Nanobody variants against a Flavobacteriaceae DUF2147 protein

This site on a DUF2147 domain-containing protein from Flavobacteriaceae poses a mixed chemical problem. Its strands and loops present acidic side chains, basic side chains and exposed hydrophobic groups, and a binder has to accommodate them all on one small face. Structures and binding effects here are computed estimates, with no experimental test behind them.

Target sequence: MKYISLLVLFFMSGLSYGQGIIGQWETYDDETNQKKALIEIYQTNDSFYAKIVESYVKGTSGICEKCEGAKKDQPIAGLVIIEDLKEDDDEFNGGTILDPENGKTYKCYLQLLETNKLKVRGYLGFSLLGRTQYWRRKE

Starting nanobody: EVQLVESGGGLVQAGGSLRLSCVASGITHFKGIKAWYRQPPGNERDWVATITTDGTGYADSVKGRFTVSRDNAKNTLYLQMNSLEPEDTATYYCWDERYDIWGQGTLVTVSS

The predicted pose of the binder on its target:
């Protein structure tokens, strides 16, 4: 078991070269700086998606009550919130982000600012008003 | 280090046309959300036009008369202004949403 464990650690060290936006990310409350959620970004074909792996927000029903269609009343854990992003130079754009608190969908772009810092911008219409969040890569 | 410089303003008679330019420097590429704003004398800055990866949008007061466009190879944003009216008199500013920066402005004066 010791020799197998040593070989496993050697192979897993190669996985530390993760680049781009794929992987797990943590979101934080702007006021308290407490962890709000764990998000997984993944790729299917040439499109990028994100799902909530786990929510740490207390005092909620744990379902998307205000979502529409197939997402209505679905569990927050496992909910796909970012859809259809395409890589475009240093951005991932052309997709949408769902806010499970209000059930609304916004146009979205992501930008990797640092290996472990992701800018997440959601906006509506041409007024350019919206929200910007910064997610941190889970380690 | 990212800077925006507007040009193309001036004095024009009502019914005339102007084309404004906004050249960006200190960047690697000219993509993302860009917008034009204007500030009439003694008034607040008003939104004019926005260009995104998905399209363009216009304030009702300029729709059909103004066209926003860009040339990514030249790092330049344009505003084509046709059928100008005295109410279009303002300092025009470009804004880059990505960097949250403004240009210095270019003055457009439309005489009656």
């Amino acid at each position: 078991m010791k020799y197998i464990s040593l070989l496993v650690l050697f192979f897993m060290s190669g996985l530390s070269y993760g680049q781009g936006i794929i992987g797990q990310w943590e979101t934080y409350d702007d006021e308290t700086n407490q962890k709000k959620a764990l998000i997984e970004i993944y790729q299917t074909n040439d499109s990028f998606y994100a799902k909530i792996v786990e929510s740490y927000v207390k005092g909620t029903s744990g379902i998307c009550e205000k979502c529409e269609g197939a997402k209505k009343d679905q569990p927050i854990a496992g909910l796909v919130i970012i859809e259809d992003l395409k890589e475009d130079d240093d951005e991932f754009n052309g997709g949408t982000i769902l806010d499970p608190e209000n059930g609304k969908t916004y146009k979205c772009y992501l930008q990797l600012l640092e290996t472990n810092k992701l800018k997440v911008r959601g906006y509506l219409g041409f007024s350019l008003l919206g929200r910007t969040q910064y997610w941190r890569r889970k380690e | 280090e990212v800077q925006l410089v507007e040009s193309g303003g001036g004095l024009v008679q009502a019914g005339g046309s102007l084309r404004l330019s906004c050249v960006a420097s200190g960047i690697t590429h000219f993509k993302g959300i860009k917008a034009w704003y204007r500030q009439p004398p003694g008034n607040e800055r008003d939104w004019v036009a926005t260009i995104t990866t998905d399209g363009t949008g216009y304030a009702d007061s300029v729709k059909g008369r103004f066209t926003v466009s860009r040339d990514n190879a030249k790092n330049t944003l344009y505003l084509q202004m046709n059928s100008l009216e005295p109410e279009d008199t303002a300092t025009y500013y470009c804004w880059d949403e990505r960097y949250d920066i403004w240009g210095q402005g270019t003055l457009v004066t439309v005489s009656s």

Numbering is sequential along each chain and follows no antibody scheme. At the start, the binder's CDR1 meets target D88, D89 and D90 through H29 and K31. Its CDR2 and framework W47 gather around target F126, while its CDR3 reaches target D90, E91, Y109 and R121. Every edit is to the nanobody, and each candidate builds on the best design so far.

1. T50S is judged a better binder than the starting design in the prediction. In CDR2, serine keeps threonine's hydrogen bond to the target F126 backbone and its contact with F126 and L128. Binder W47 gains a hydrogen bond to that backbone, and binder T53 and D54 settle against target N93 and F126, respectively. Losing the methyl group may let the loop sit closer. The edit is carried forward.

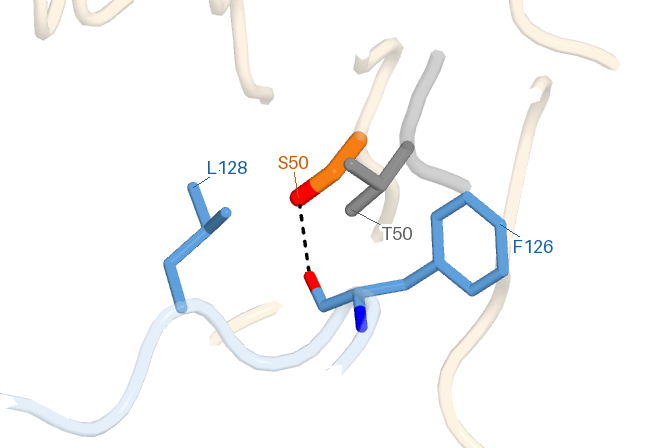
T50S beside target F126 and L128, with the old side chain gray, the new one orange and target residues blue. Here and below, any dashes link polar atoms that lie close in one sampled model; the description keeps to bonds found in a majority of the models.

2. With G55W, computed affinity falls far below that of the best design so far. This CDR2 glycine only grazes target F126, and the tryptophan candidate cannot be placed reliably. The indole may be too large, or the loop may need glycine's backbone freedom. G55 stays.

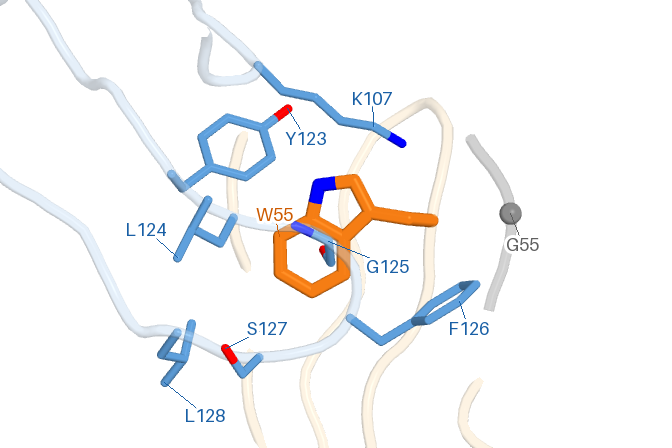
G55W with target K107, Y123 and the loop around F126.

3. K31R/R98N is predicted to harm binding. K31 in CDR1 forms salt bridges with target D88 and D89, and R98 in CDR3 with D90. The candidate's binding mode is uncertain. Position 31 keeps its charge, so neutralizing 98 is the likelier culprit, though the edits are not separated. The pair is dropped.

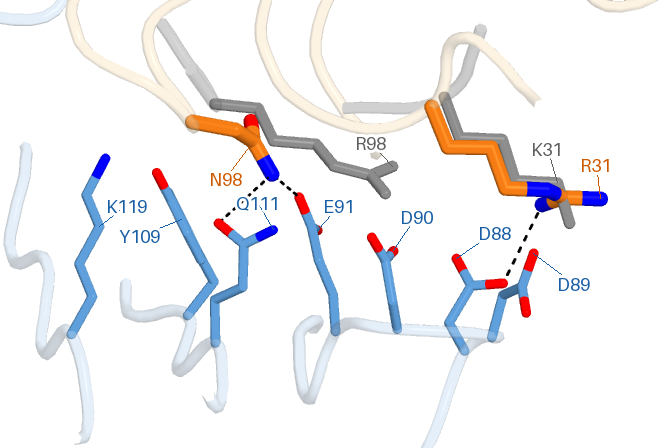
K31R/R98N near target D88, D89, D90 and E91.

4. G32S/G57T greatly diminishes modelled binding. G32 in CDR1 brushes target E91, and G57 in CDR2 brushes target F126. No dependable complex emerges, and such light contacts do not explain the loss. Either side chain could disturb its loop, and both glycines remain.

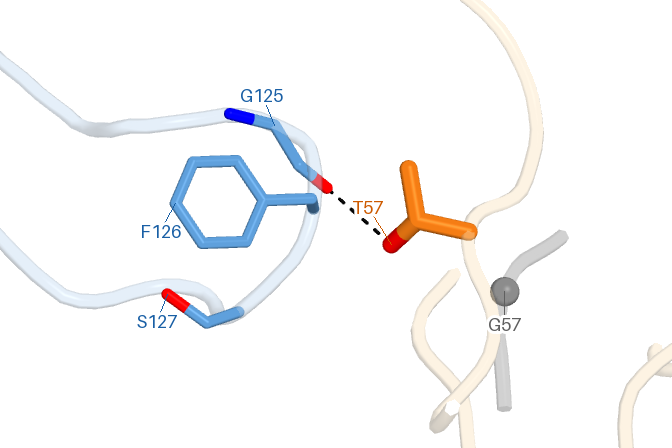
G57T beside target G125, F126 and S127.

5. Against the best design so far, R98M is predicted to bind worse. Methionine keeps the backbone hydrogen bond to target K119 and lies against E91 and Q111, but gives up the salt bridge to D90. Nonpolar contact apparently cannot repay the loss of a polar partner for this acidic patch. R98 is retained.

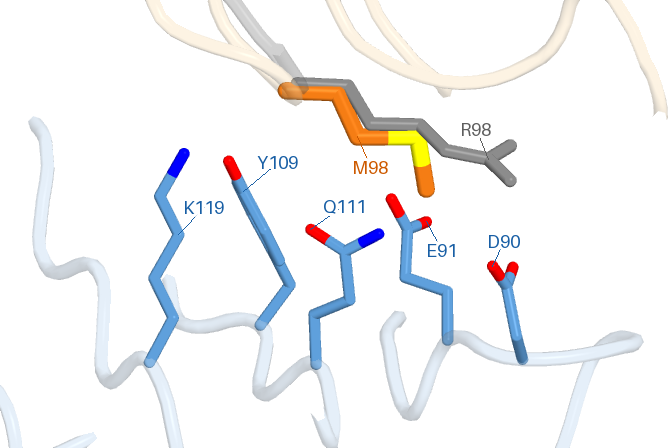
R98M among target D90, E91, Q111 and K119.

6. In silico, K31R/E97D/R98Y improves affinity. R31 keeps the salt bridges to target D88 and D89. In CDR3, the shorter D97 still pairs with target R121 and gains a backbone hydrogen bond to Y109, while the salt bridge to target K119 passes to binder D100. Y98 hydrogen-bonds to target D90 and rests against E91 and Q111. Binder H29 loses its hydrogen bond to target D90, and binder S50 and W95 lose contact with target L128. The rearranged polar network may outweigh those losses, but no single edit can be credited. All three are carried forward.

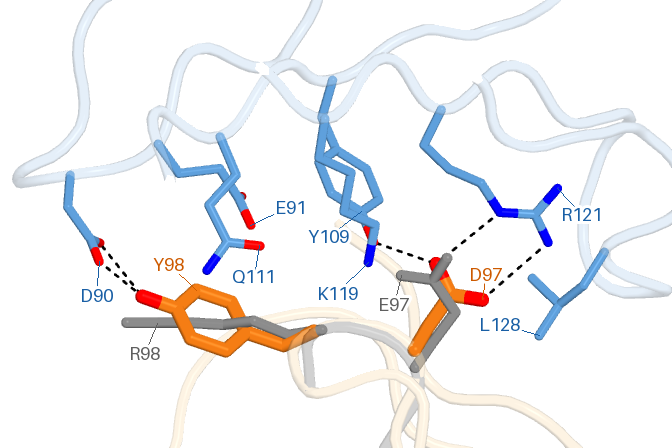
E97D/R98Y with target D90, E91, Y109, K119 and R121.

7. T52R/D97G/Y98D is expected to be very harmful to binding. It replaces CDR2's T52, which leans on target F126, removes the carboxylate paired with target R121, and puts an acid near target D90 and E91. Lost attraction and new repulsion are plausible causes, though there is no trustworthy pose to inspect. The candidate is set aside.

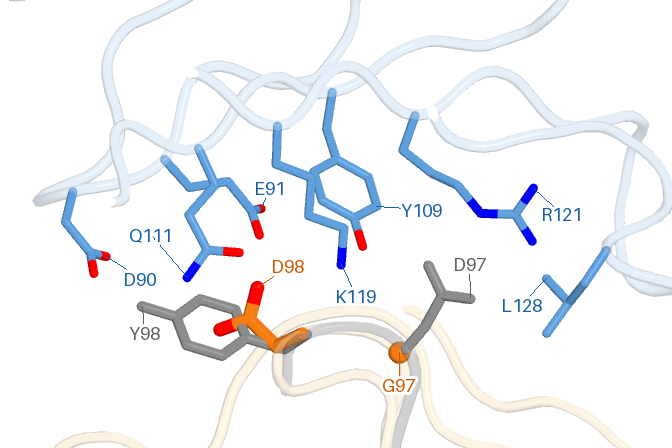
D97G/Y98D laid onto the earlier design's pose, near target D90, E91 and R121.

8. T52V/G55F sharply weakens predicted binding. Both CDR2 positions border target F126, the glycine only lightly, and the candidate finds no convincing placement. The result resembles G55W, suggesting again that position 55 tolerates aromatic bulk poorly, although valine may contribute. Neither edit is kept.

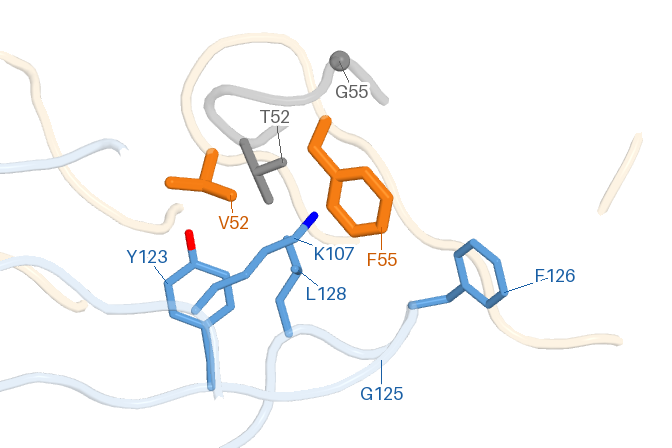
T52V/G55F near target K107, Y123 and F126.

9. G32A/T52V/D100S is judged far worse in modelled binding. A32 has no persistent target contact, and V52 touches target F126 as threonine does. In CDR3, D100's salt bridge to target K119 and hydrogen bond to Y134 give way to a serine hydrogen bond to K119. Binder D54 also slips off target F126. The lost charge pair may matter, but the edits are not separated, and all are discarded.

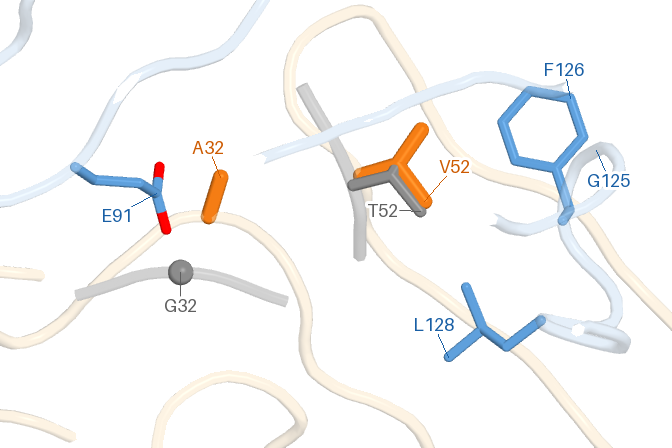
G32A/T52V with target E91, G125, F126 and L128.

10. Computed affinity declines steeply with D97L/Y98N. Leucine's side chain cannot reproduce aspartate's bonds to target Y109 and R121, and asparagine lacks the ring that covers target E91 and Q111. Either loss could unsettle CDR3, but the new contacts cannot be assigned reliably. The best design so far stands.

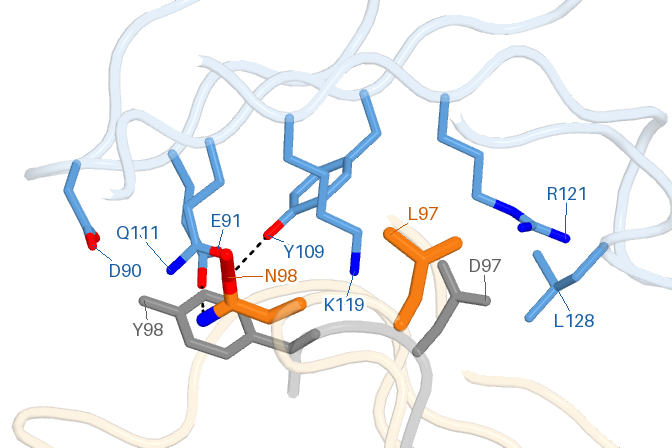
D97L/Y98N beside target E91, Y109, Q111 and R121.

11. D54Q/T56R is strongly detrimental to predicted binding. In CDR2, D54 pairs with target K107 and touches F126, which binder T56 only skims. The candidate's pose is unresolved, but removing an acid and adding a base probably makes this loop a poorer match for the lysine. Both edits are dropped.

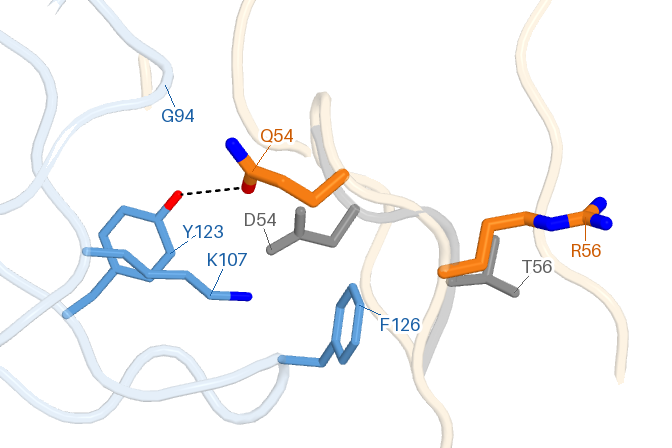
D54Q/T56R near target K107, Y123 and F126.

12. D97E alone greatly reduces expected binding. Aspartate engages target Y109, K119 and R121, whereas the glutamate candidate has no well-defined pose despite carrying the same charge. The extra methylene may misplace the carboxylate. Glutamate does reach Y109 and R121 in the earlier designs with binder K31 and R98, so the penalty may depend on its neighbours. D97 stays.

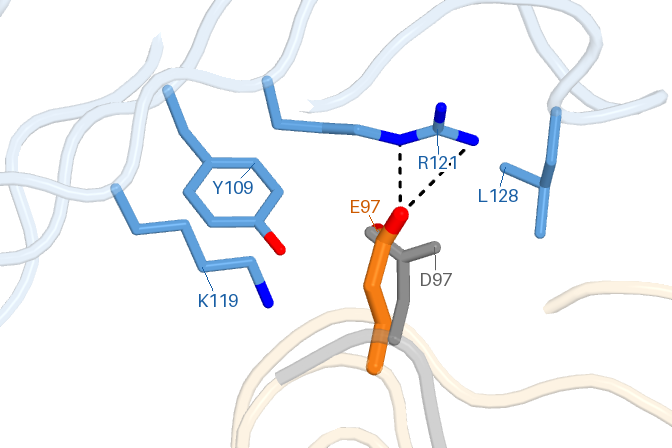
D97E with target Y109, K119, R121 and L128.

13. H29N/Y98R is predicted to bind better than the best design so far. Position 29 in CDR1 makes only glancing contact with target D89 and D90, before and after. R98 replaces tyrosine's hydrogen bond to target D90 with salt bridges to D90 and E91, keeping the Q111 contact and the backbone bond to K119. Charge complementarity is a likely explanation, though H29N may contribute. Both edits go forward.

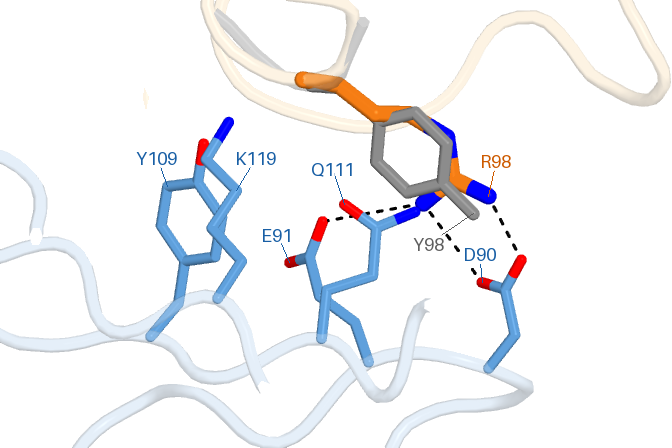
Y98R among target D90, E91, Q111 and K119.

14. In silico, affinity drops a long way with T52S/D54S. Both CDR2 serines scarcely reach target F126, the salt bridge to target K107 disappears, and binder R98 loses contact with target Q111. The small side chains seem to give up both fit around the ring and charge pairing. T52 and D54 remain.

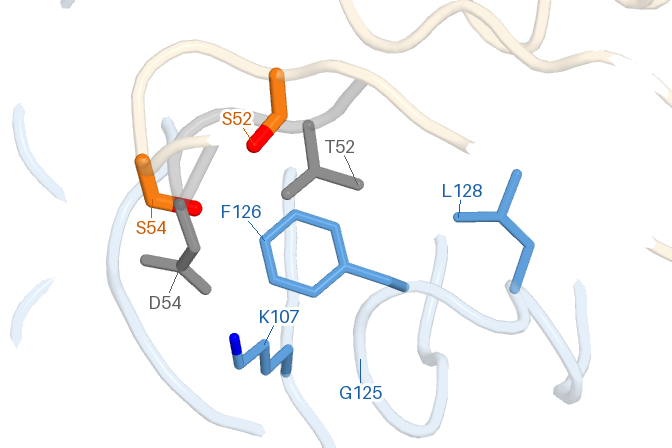
T52S/D54S beside target K107, F126 and L128.

15. T52N/D97V/R98D is very damaging to modelled binding. It alters a contact with target F126, removes the partner of target R121, and reverses the charge facing target D90 and E91. No credible complex is obtained, so electrostatic mismatch is only an inference. None of these edits is kept.

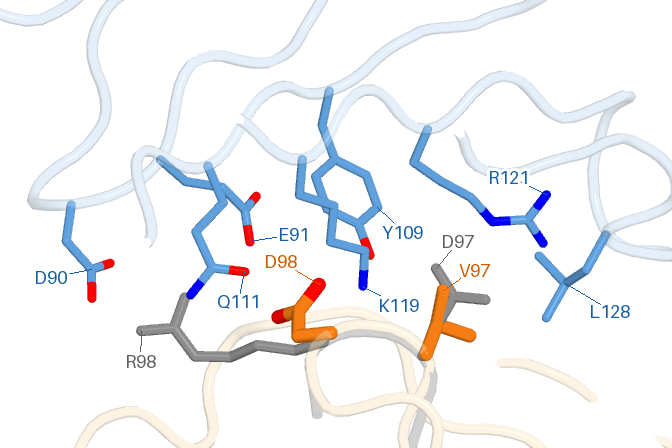
D97V/R98D laid onto the earlier design's pose, near target D90, E91 and R121.

16. D54Y/G57S/D100N leaves predicted binding much diminished. The acids paired with target K107 and K119 both become neutral, and a glycine beside target F126 gains a side chain. Any of these could contribute, and the candidate's placement is too uncertain to tell. It is set aside.

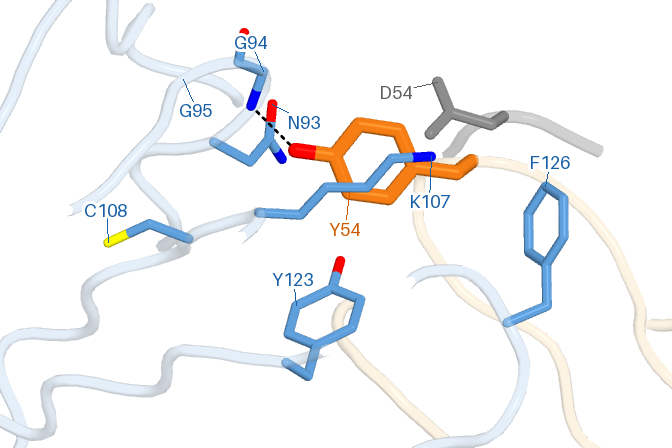
D54Y near target N93, K107, Y123 and F126.

17. R31K/D100E is judged better in computed binding. K31 keeps the salt bridge to target D88, and its close contact shifts from D89 to D88. E100 preserves the salt bridge to target K119 and the hydrogen bond to Y134, and now also lies against K119. Its longer chain may fit more snugly, though the edits are not tested separately. Both are kept.

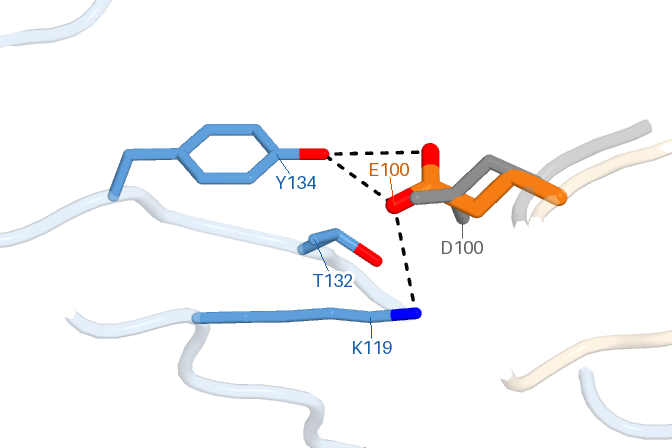
D100E beside target K119, T132 and Y134.

Candidate 17 is the best design overall and is predicted to bind far better than the start, from which it differs by H29N/T50S/E97D/D100E.

Final sequence: EVQLVESGGGLVQAGGSLRLSCVASGITNFKGIKAWYRQPPGNERDWVASITTDGTGYADSVKGRFTVSRDNAKNTLYLQMNSLEPEDTATYYCWDDRYEIWGQGTLVTVSS

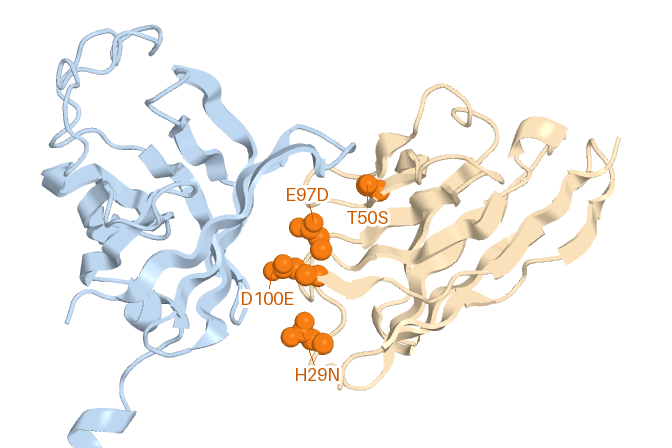
The whole final complex, with the target pale blue, the binder pale orange and side chains that differ from the start as orange spheres.

The predictions favor a binder that answers each charged patch locally. On the acidic side, lysine or arginine at binder 31 pairs with target D88, and arginine at 98 pairs with target D90 and E91. Tyrosine is also accommodated at 98, whereas methionine is worse than arginine. On the basic side, binder D54 meets target K107, D97 meets R121 and Y109, and an acid at 100 meets K119 and Y134. Length appears to matter at 97, where aspartate is preferred in the only direct comparison.

Around target F126, the models favor binder W47, S50 and T52, which surround the residue while W47 and S50 hydrogen-bond to its backbone. Binder I33 supplies nonpolar contact with target Y109, Y123 and L128. The predictions argue against aromatic bulk at binder 55. They also disfavor replacing G32, T52 or G57, removing the acids at 54, 97 or 100, and placing asparagine or aspartate at 98, although those warnings rest on candidates with several edits at once.